# Substitutions in an antibody Fv modelled against the nickel metallochaperone HypA

Target, hydrogenase maturation nickel metallochaperone HypA from unclassified Candidatus Omnitrophota (possibly a single domain of the protein): MHETHLIKNILKYLEEEEKVSSRKIRKVYIALSEFGGISREHFLEHYRQESRGSRWNNLDIEFKKRIFGPELEITRIDFNPLN

Starting antibody Fv, with heavy (HC) and light (LC) variable domains: VH: EVQLQESGPSLVKPSQTLSLTCSVTGDSITRHAWSWIRKFPGNKLEYMGYIDEDDDKDYHPSLKSRISITRDTSKNQYYLQLNSVTTEDTATYYCARVPGLYWGQGTSVTVSS VL: DIVLTQSPATLSVTPGDSVSLSCRASQSISKALHWYQQKSHESPRLLIKYASIRESGIPSRFSGSGSGTDFTLSINSVETEDFGMYFCQQQYTSLVTFGGGTKLEIK

Co-folded model of the target and the binder:
């Protein structure tokens, strides 16, 4: 499904970001188009299914509406503090 | 079923102000962003600008000095004002819900002496 | 400005043919590209949003593809009601732009 493909790509991106940065991601910020085909609720439903059993299942995700740009975009990533 | 309808003059003289009204039925204008788009002779479409649900506006840079988009939520209408028109502003004007899910029928405006 | 170049300018086809219309962006717009149909004396009608998502009520013979700079609208087995103008629109930036259009006409 459309949501499943988006979420698999997001998880792949987050895995790569942790690998490149050598830091753990604490929170992501996602802009969703008010025009697009995926709601916040449908996103979270599919996200929890796809991330089941991984550390990503409990990831803190904050959503904002947008008019321009892609249908869905990760706009900000917060990492755990460095010790 | 959301419907949009443009209204206003079909003929405007150069240097005057073009004023158009978009009347919306089937939806509240407070819940979405609403735009004005025009089609020039020769089928070129130009996005003029929009007003969003927070009453924020953004305009095409070439028009920013002379365009205004406003709304009246009690009438469920939004408006285009284009100052200092020239013959180059001759076009069919459409109102549309951003990005272009619903469009009005369009209103033809000629700018001529 | 993001320029959208549509090609060809005109497609002449017989009903039942399958066709592809091209839209090329002057810079990457990811998938923020929408397709509209406009028939004579009518307003534009949204067909495809975000490159590939068919709008509700649009026949399945319409499909879209592409990402970045190259986008395609495909119509499988053109019907007589499909003749008219087709425009692409980018909504990647607040300076929204349209392509110049492709006319689909009967051969």
């Amino acid at each position: 499904m459309h949501e499943t493909h988006l979420i698999k790509n997001i998880l792949k991106y987050l895995e790569e970001e942790e690998k490149v940065s050598s830091r753990k991601i604490r929170k992501v910020y996602i802009a969703l188009s008010e025009f697009g085909g995926i709601s916040r609720e449908h996103f979270l439903e599919h996200y929890r299914q796809e991330s089941r059993g991984s550390r990503w299942n409990n990831l803190d995700i904050e959503f904002k509406k947008r008019i321009f740009g892609p249908e869905l975009e990760i706009t900000r990533i917060d990492f755990n503090p460095l010790n | 079923e959301v419907q949009l309808q443009e209204s206003g003059p079909s003929l405007v003289k150069p240097s005057q102000t073009l004023s158009l009204t978009c009347s919306v039925t089937g939806d509240s204008i407070t819940r979405h962003a609403w735009s004005w788009i025009r089609k020039f002779p020769g089928n070129k479409l130009e996005y003029m600008g929009y007003i969003d649900e927070d009453d924020d506006k953004d305009y095409h840079p070439s028009l920013k000095s002379r365009i205004s988009i406003t709304r009246d939520t009690s009438k469920n209408q939004y408006y285009l004002q284009l100052n200092s028109v020239t013959t180059e502003d001759t076009a069919t004007y459409y109102c549309a819900r951003v990005p272009g899910l619903y469009w009005g029928q369009g209103t033809s405006v000629t700018v001529s002496s | 400005d993001i320029v959208l170049t549509q090609s060809p300018a005109t497609l002449s086809v017989t009903p039942g043919d399958s066709v592809s219309l091209s839209c090329r962006a002057s810079q990457s717009i990811s998938k923020a590209l929408h397709w509209y149909q406009q028939k004579s004396h009518e307003s534009p009608r949204l067909l495809i949003k975000y490159a590939s998502i068919r709008e509700s009520g649009i026949p399945s013979r319409f499909s879209g593809s592409g990402s970045g700079t190259d986008f395609t609208l495909s119509i499988n087995s053109v019907e007589t009601e499909d003749f008219g103008m087709y425009f692409c629109q980018q909504q990647y930036t607040s300076l929204v732009t349209f392509g110049g259009g492709t006319k689909l006409e009967i051969k």

The site on HypA comprises His2, Glu34, Phe35 and Gly36 in helices, Ser33 and Lys65 in strands, and a loop running through Ile67, Phe68, Gly69, Pro70 and Glu71. Residues are numbered sequentially along each chain shown, without an antibody numbering scheme.

All structures and binding effects described here are computed, and none has been measured. Each round modifies the template, meaning the best design so far, and is compared with it. Substitutions are carried forward only when they improve on the template.

## Round 1: LC p.Lys49Thr

With LC p.Lys49Thr, the Fv is expected to be a weaker binder. LC Lys49, a framework residue, lies against target Phe35 and hydrogen-bonds to its backbone, whereas threonine keeps no stable contact with HypA. Lysine offers a long hydrocarbon stem for an aromatic ring to rest on and an amine for a backbone carbonyl. Threonine is probably too short to serve either purpose.

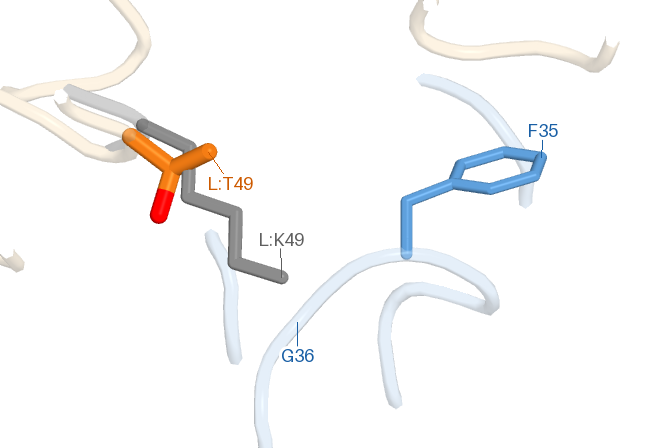
LC p.Lys49Thr near target Phe35 and Gly36, with the old side chain in gray, the new one in orange and target residues in blue. Each close-up shows one of several predicted models, with close polar atoms joined by dashes; the text follows the consensus of the predictions, so the two can differ.

## Round 2: LC p.Tyr92Phe

LC p.Tyr92Phe leaves predicted binding about the same. In CDR-L3, LC Tyr92 covers target Gly69 and Pro70 and forms a backbone-to-backbone hydrogen bond with Gly69. Phenylalanine preserves all of this, suggesting that the tyrosine hydroxyl adds little. The template keeps tyrosine.

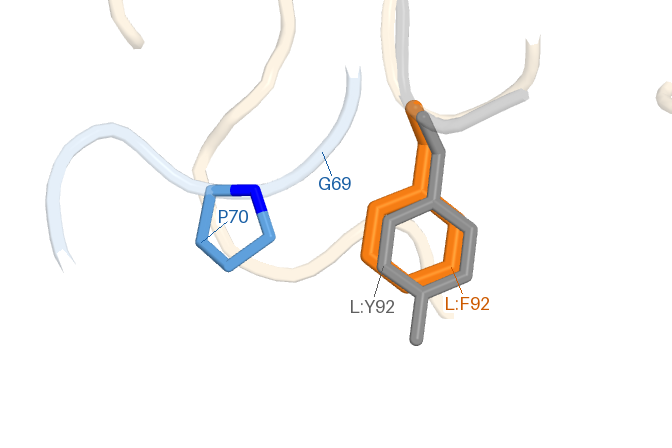
LC p.Tyr92Phe beside target Gly69 and Pro70.

## Round 3: LC p.Tyr92Ser and LC p.Thr93Ile

Combining LC p.Tyr92Ser with LC p.Thr93Ile gives what is expected to be a weaker binder. LC Ser92 only grazes target Gly69, having lost the ring's packing and the backbone hydrogen bond. Its CDR-L3 neighbour, LC residue 93, has marginal contact with target Phe68 as either threonine or isoleucine. The visible losses are at position 92, but the paired change does not show which substitution is responsible.

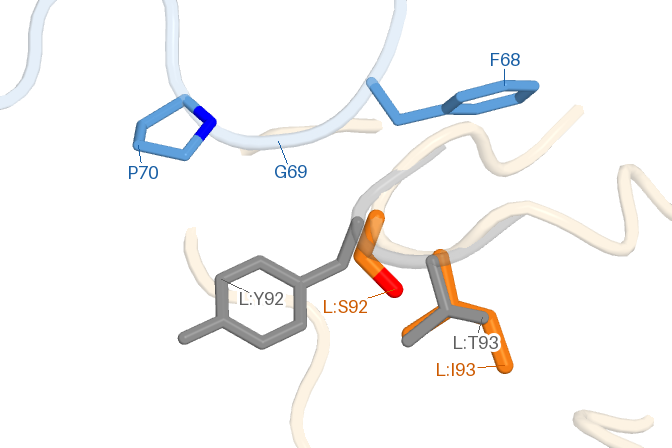
LC p.Tyr92Ser and LC p.Thr93Ile alongside target Phe68, Gly69 and Pro70.

## Round 4: HC p.Tyr50Phe

The HC p.Tyr50Phe variant is expected to bind about as well as the template. HC Tyr50, in CDR-H2, rests against target Phe68, and phenylalanine does likewise. A contact between aromatic rings has no obvious need for a hydroxyl, which may explain the tolerance. The substitution is not retained.

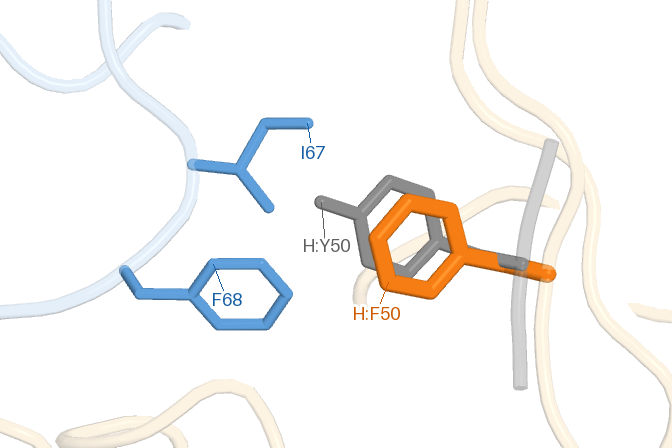
HC p.Tyr50Phe near target Ile67 and Phe68.

## Round 5: HC p.Tyr50Ser and LC p.Tyr92His

Together, HC p.Tyr50Ser and LC p.Tyr92His make little difference to predicted binding. HC Ser50 no longer holds target Phe68, and LC His92 merely brushes Phe68 and Gly69, without the backbone hydrogen bond. Elsewhere, HC Pro99 leaves target Phe35, while HC Ala33 meets target Ile67, HC Val98 meets Glu34 and HC Leu101 meets Phe35.

These new contacts may offset the losses. Neither tyrosine appears indispensable when the interface can rearrange, but the template keeps both.

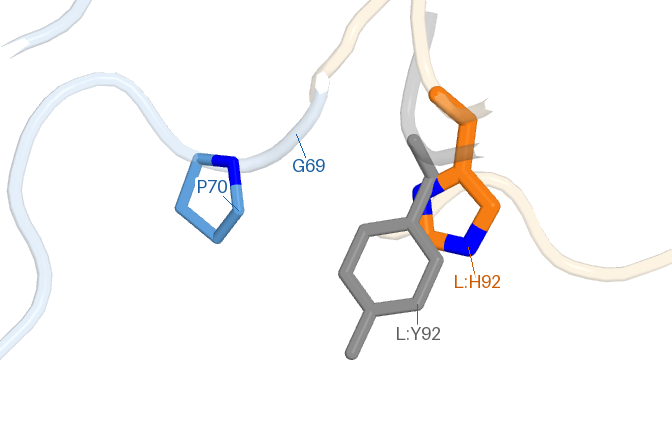
LC p.Tyr92His, one of this round's substitutions, beside target Gly69 and Pro70.

## Round 6: HC p.Glu53Asp

HC p.Glu53Asp is expected to make the Fv a stronger binder. In CDR-H2, HC Glu53 sits close to target Glu34, bringing like charges together. Aspartate is one methylene shorter and instead forms a salt bridge with target Lys65. Since the binder's charge is unchanged, the gain probably comes from placement, with a repulsion exchanged for an attraction. This variant becomes the template.

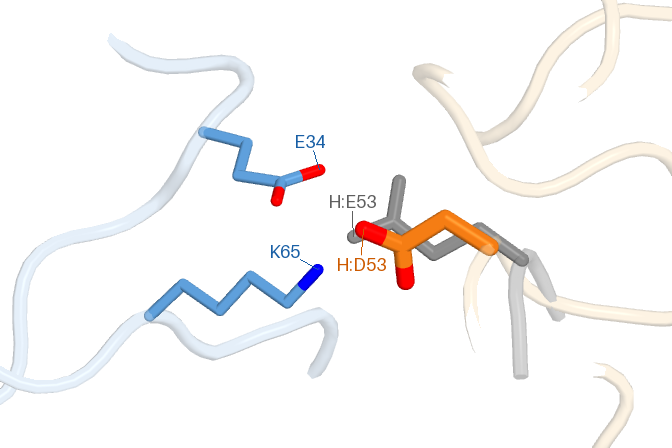
HC p.Glu53Asp with target Glu34 and Lys65.

## Round 7: HC p.Pro99Val

No appreciable change in binding is predicted for HC p.Pro99Val. HC Pro99, in CDR-H3, sits against target Phe35, while valine makes only light contact with Phe35 and Ile67. HC Arg31 gains a backbone hydrogen bond to target Lys65, HC Ala33 reaches Ile67 and HC Leu101 reaches Phe35. Meanwhile, LC Lys49 loses its hydrogen bond to the Phe35 backbone and LC Tyr50 stops packing against target Ser33. Heavy-chain gains seem to balance light-chain losses, and the template keeps proline.

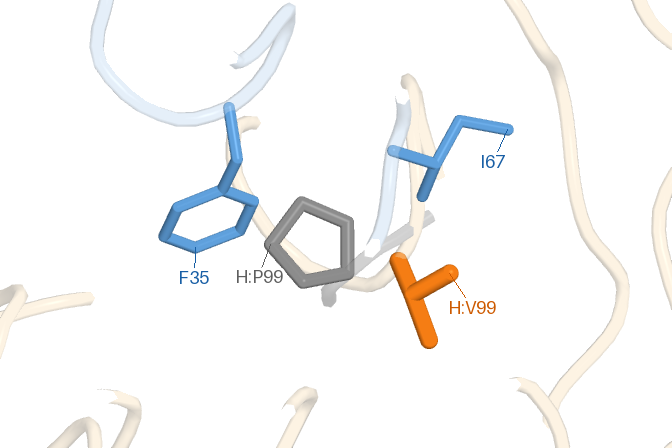
HC p.Pro99Val near target Phe35 and Ile67.

## Round 8: HC p.Arg31Glu

After HC p.Arg31Glu, the Fv is expected to be neither a stronger nor a weaker binder. HC Arg31, in CDR-H1, has no persistent target contact in the template, and glutamate only skims target Glu34. The position is probably too peripheral for a charge reversal to matter, and the template stands.

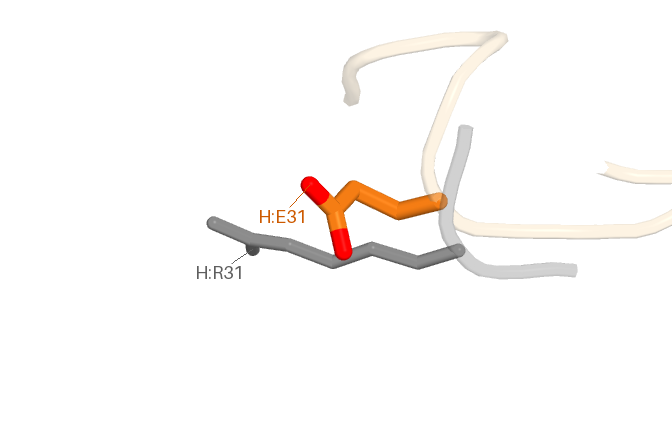
HC p.Arg31Glu, with no target residue close enough to be drawn.

## Round 9: LC p.Ala32Ile and LC p.Val96Thr

A weaker binder is expected from LC p.Ala32Ile combined with LC p.Val96Thr. In CDR-L1, isoleucine turns the slight contact between LC Ala32 and target Gly69 into packing against Gly69 and Pro70. In CDR-L3, however, LC Thr96 loses the contact that valine makes with target Phe68. HC Tyr50 also parts from Phe68, and LC Tyr50 loses its packing against target Ser33 and Gly36.

Threonine puts a hydroxyl where valine offers the ring a methyl, and the bulkier isoleucine may displace the target loop. Either could contribute, and this round cannot separate them.

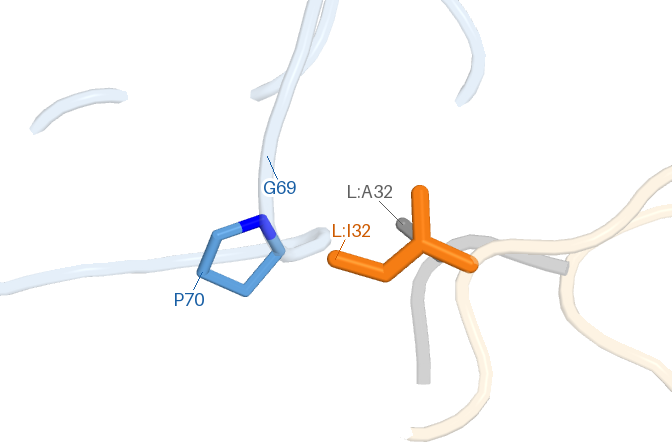
LC p.Ala32Ile, one of this round's substitutions, beside target Gly69 and Pro70.

## Round 10: LC p.Ser94Met

LC p.Ser94Met yields an Fv that is expected to be a weaker binder. At this CDR-L3 position, both serine and methionine lie against target Phe68, so the contacts do not explain the decline. A larger, more hydrophobic side chain brings no predicted benefit here, even beside an aromatic ring.

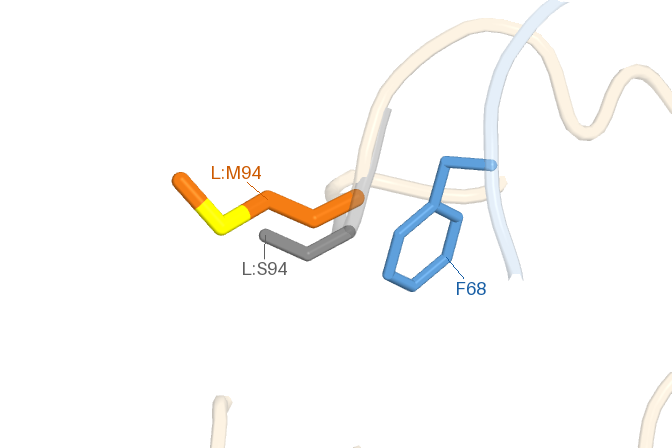
LC p.Ser94Met next to target Phe68.

## Round 11: LC p.Ser94Gly

The Fv carrying LC p.Ser94Gly is expected to be a weaker binder than the template. Removing the side chain reduces the packing against target Phe68 to a glancing contact, and glycine may also loosen CDR-L3. Taken with the methionine result, this suggests that serine is about the right size for the space. LC Ser94 stays.

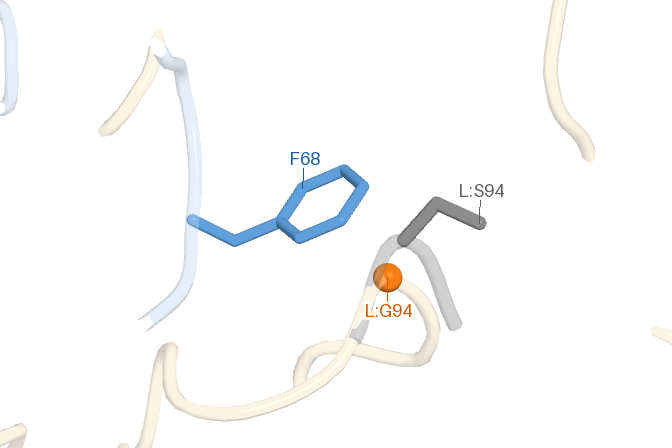
LC p.Ser94Gly next to target Phe68.

## Round 12: LC p.Gln91Ser

With LC p.Gln91Ser, a stronger binder is expected. LC Gln91, in CDR-L3, hydrogen-bonds to the backbone of target Ile67, lies against Phe68 and pairs its own backbone with that of Gly69. Serine keeps only the backbone pairing. However, HC Val98 now contacts target Ile67 and Phe68, and HC Leu101 contacts Phe35.

The smaller side chain plausibly lets these hydrophobic target residues settle against CDR-H3. A residue can therefore make good contacts of its own while apparently obstructing better ones. LC Ser91 joins HC Asp53 in the template.

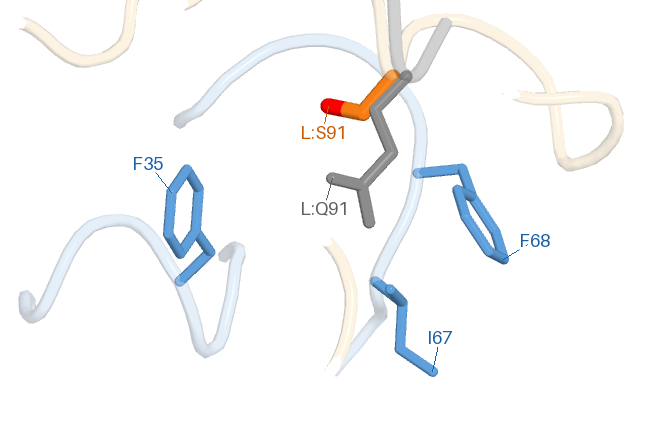
LC p.Gln91Ser with target Phe35, Ile67 and Phe68.

## Round 13: HC p.Asp58Gly

Predicted binding is essentially unchanged by HC p.Asp58Gly. Neither aspartate nor glycine at this CDR-H2 position engages HypA in any lasting way, which probably explains why the charge can be removed without consequence. The substitution is not carried forward.

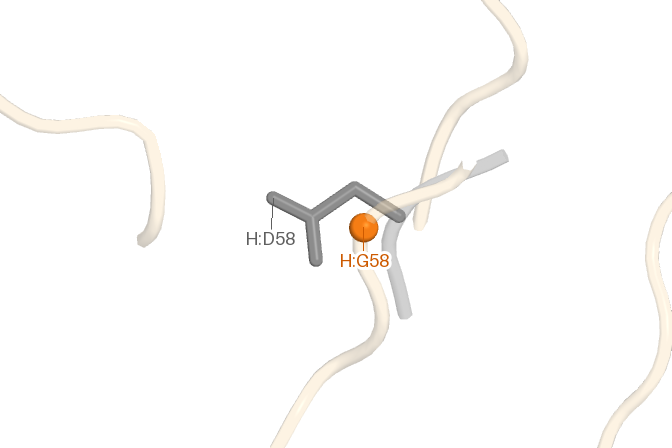
HC p.Asp58Gly, with no target residue near enough to be shown.

## Round 14: HC p.Pro99Lys

HC p.Pro99Lys is expected to produce a far weaker binder. Lysine gives up proline's contact with target Phe35 and only brushes Glu34 and Gly37, forming no salt bridge. LC Leu46 and LC Lys49 also lose Phe35, including the hydrogen bond from Lys49 to its backbone. New contacts from HC Ala33 and HC Tyr50 to target Ile67, and from HC Tyr47 to Phe68, do not compensate.

A long, charged side chain seems to disrupt the pocket around Phe35, whereas the compact, nonpolar valine of round 7 is tolerated.

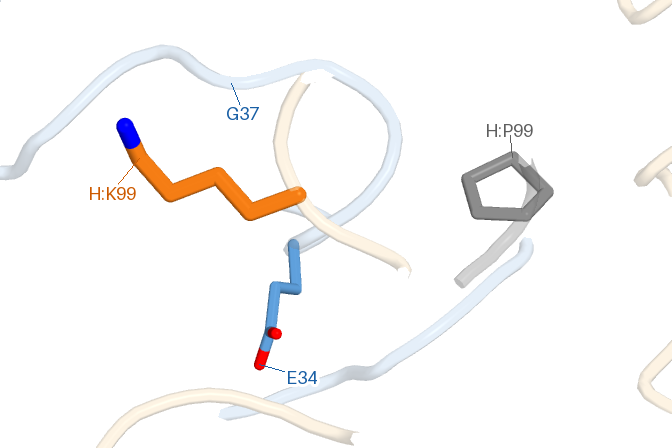
HC p.Pro99Lys near target Glu34 and Gly37, with the old binder laid onto the new pose.

## Round 15: HC p.Tyr50Lys

A far weaker binder is expected with HC p.Tyr50Lys. HC Tyr50 lies against target Phe68 in the template, but the lysine variant cannot be placed reliably on HypA, so its contacts are uncertain. Phenylalanine is tolerated here, as is serine in the pair of round 5. The likely problem is therefore a long, positively charged side chain in a hydrophobic region, more than the loss of the ring.

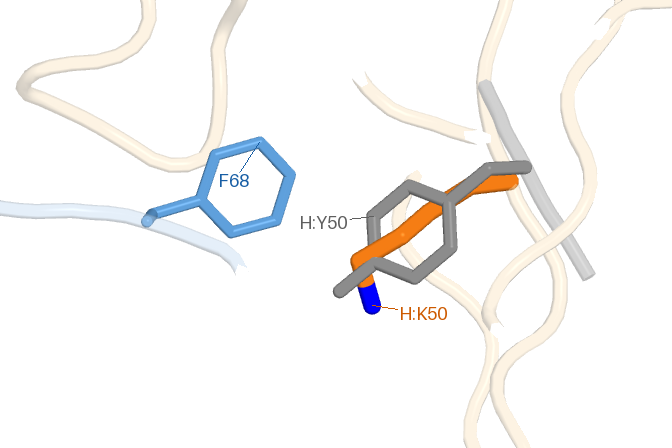
HC p.Tyr50Lys near target Phe68.

## Round 16: HC p.Leu101Glu

The HC p.Leu101Glu variant is expected to be a much weaker binder. HC Leu101, in CDR-H3, rests against target Phe35, and glutamate makes no sustained contact with HypA. Losing this support for the ring is a plausible cause, although a single substitution cannot distinguish the effects of charge, length and shape. The template is unchanged.

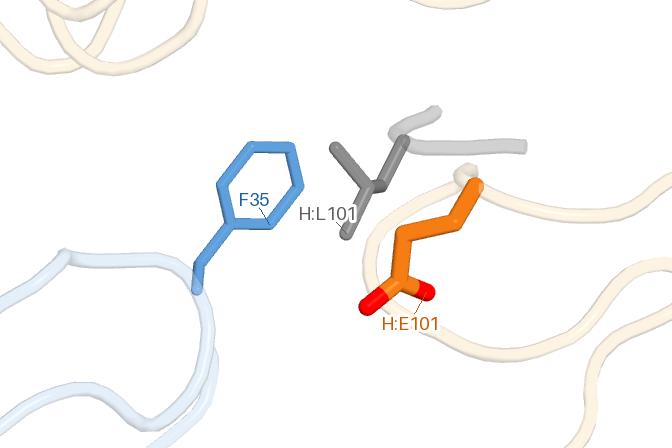
HC p.Leu101Glu near target Phe35.

## Round 17: HC p.Pro99Val and HC p.Leu101Asp

Pairing HC p.Pro99Val with HC p.Leu101Asp is expected to give a stronger binder. Both new CDR-H3 residues lie against target Phe35, as their predecessors do. HC Ala33 gains a backbone hydrogen bond to target Glu34, and both HC Ala33 and HC Tyr50 now contact Ile67. In exchange, HC Val98 leaves Ile67 and Phe68, and LC Tyr50 loses its packing against target Ser33.

Aspartate keeps the Phe35 contact that glutamate loses, so negative charge alone is unlikely to explain round 16. Valine by itself is neutral on an earlier template, and aspartate is not tested alone, so the gain belongs to the pair, perhaps through a reshaped CDR-H3. Both substitutions are retained.

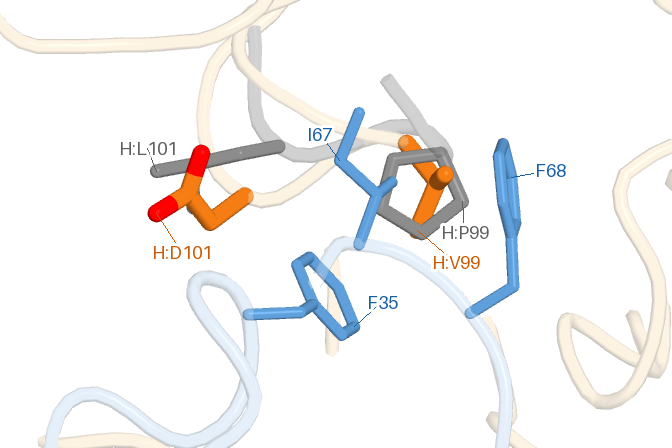
HC p.Pro99Val and HC p.Leu101Asp with target Phe35, Ile67 and Phe68.

## The resulting design

The best design overall is that of round 17, carrying HC p.Glu53Asp, HC p.Pro99Val, HC p.Leu101Asp and LC p.Gln91Ser. It is expected to be a far stronger binder than the starting Fv, and its interface is modelled with confidence.

Final sequence: VH: EVQLQESGPSLVKPSQTLSLTCSVTGDSITRHAWSWIRKFPGNKLEYMGYIDDDDDKDYHPSLKSRISITRDTSKNQYYLQLNSVTTEDTATYYCARVVGDYWGQGTSVTVSS VL: DIVLTQSPATLSVTPGDSVSLSCRASQSISKALHWYQQKSHESPRLLIKYASIRESGIPSRFSGSGSGTDFTLSINSVETEDFGMYFCQQSYTSLVTFGGGTKLEIK

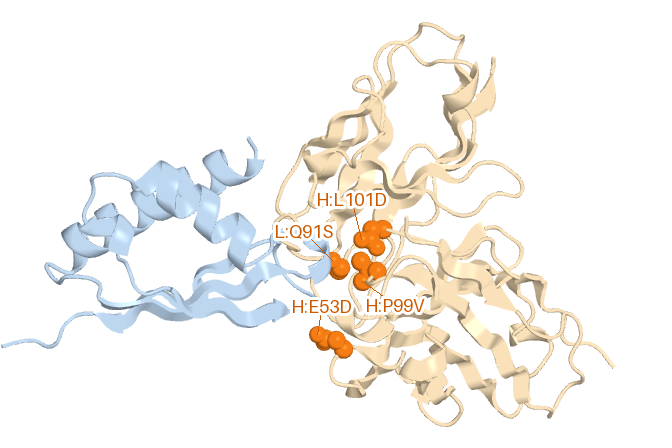
The whole final complex, with HypA in pale blue, the Fv in pale orange and side chains that differ from the start as orange spheres.

## What the predictions favor for HypA

The predictions favor close enclosure of target Phe35, here by HC Val98, Val99 and Asp101 with LC His34, Leu46, Lys49 and Tyr50. LC position 49 suits a long hydrogen-bond donor, with lysine reaching the backbone of target Phe35 and Gly36. HC position 99 suits a compact, nonpolar residue. HC position 101 accepts leucine, or aspartate alongside Val99.

On the target loop, Ile67 is met by HC Ala33 and Tyr50, and Phe68 by HC Tyr50 with LC Ser94 and Val96. The models favor an uncharged residue at HC 50 and serine at LC 91 and 94. The backbones of LC 91 and 92 bond to target Gly69, while tyrosine or phenylalanine at LC 92 covers Gly69 and Pro70.

Among polar contacts, a short acid at HC 53 is favored for pairing with target Lys65. HC His32 and the HC Ala33 backbone hydrogen-bond to target Glu34, and LC Tyr50 to Ser33, although these bonds are not probed directly.

The predictions weigh most heavily against lysine at HC 50 or 99 and glutamate at HC 101. They also disfavor glutamate at HC 53, threonine at LC 49, methionine or glycine at LC 94, and the pairs LC Ser92 with Ile93 and LC Ile32 with Thr96.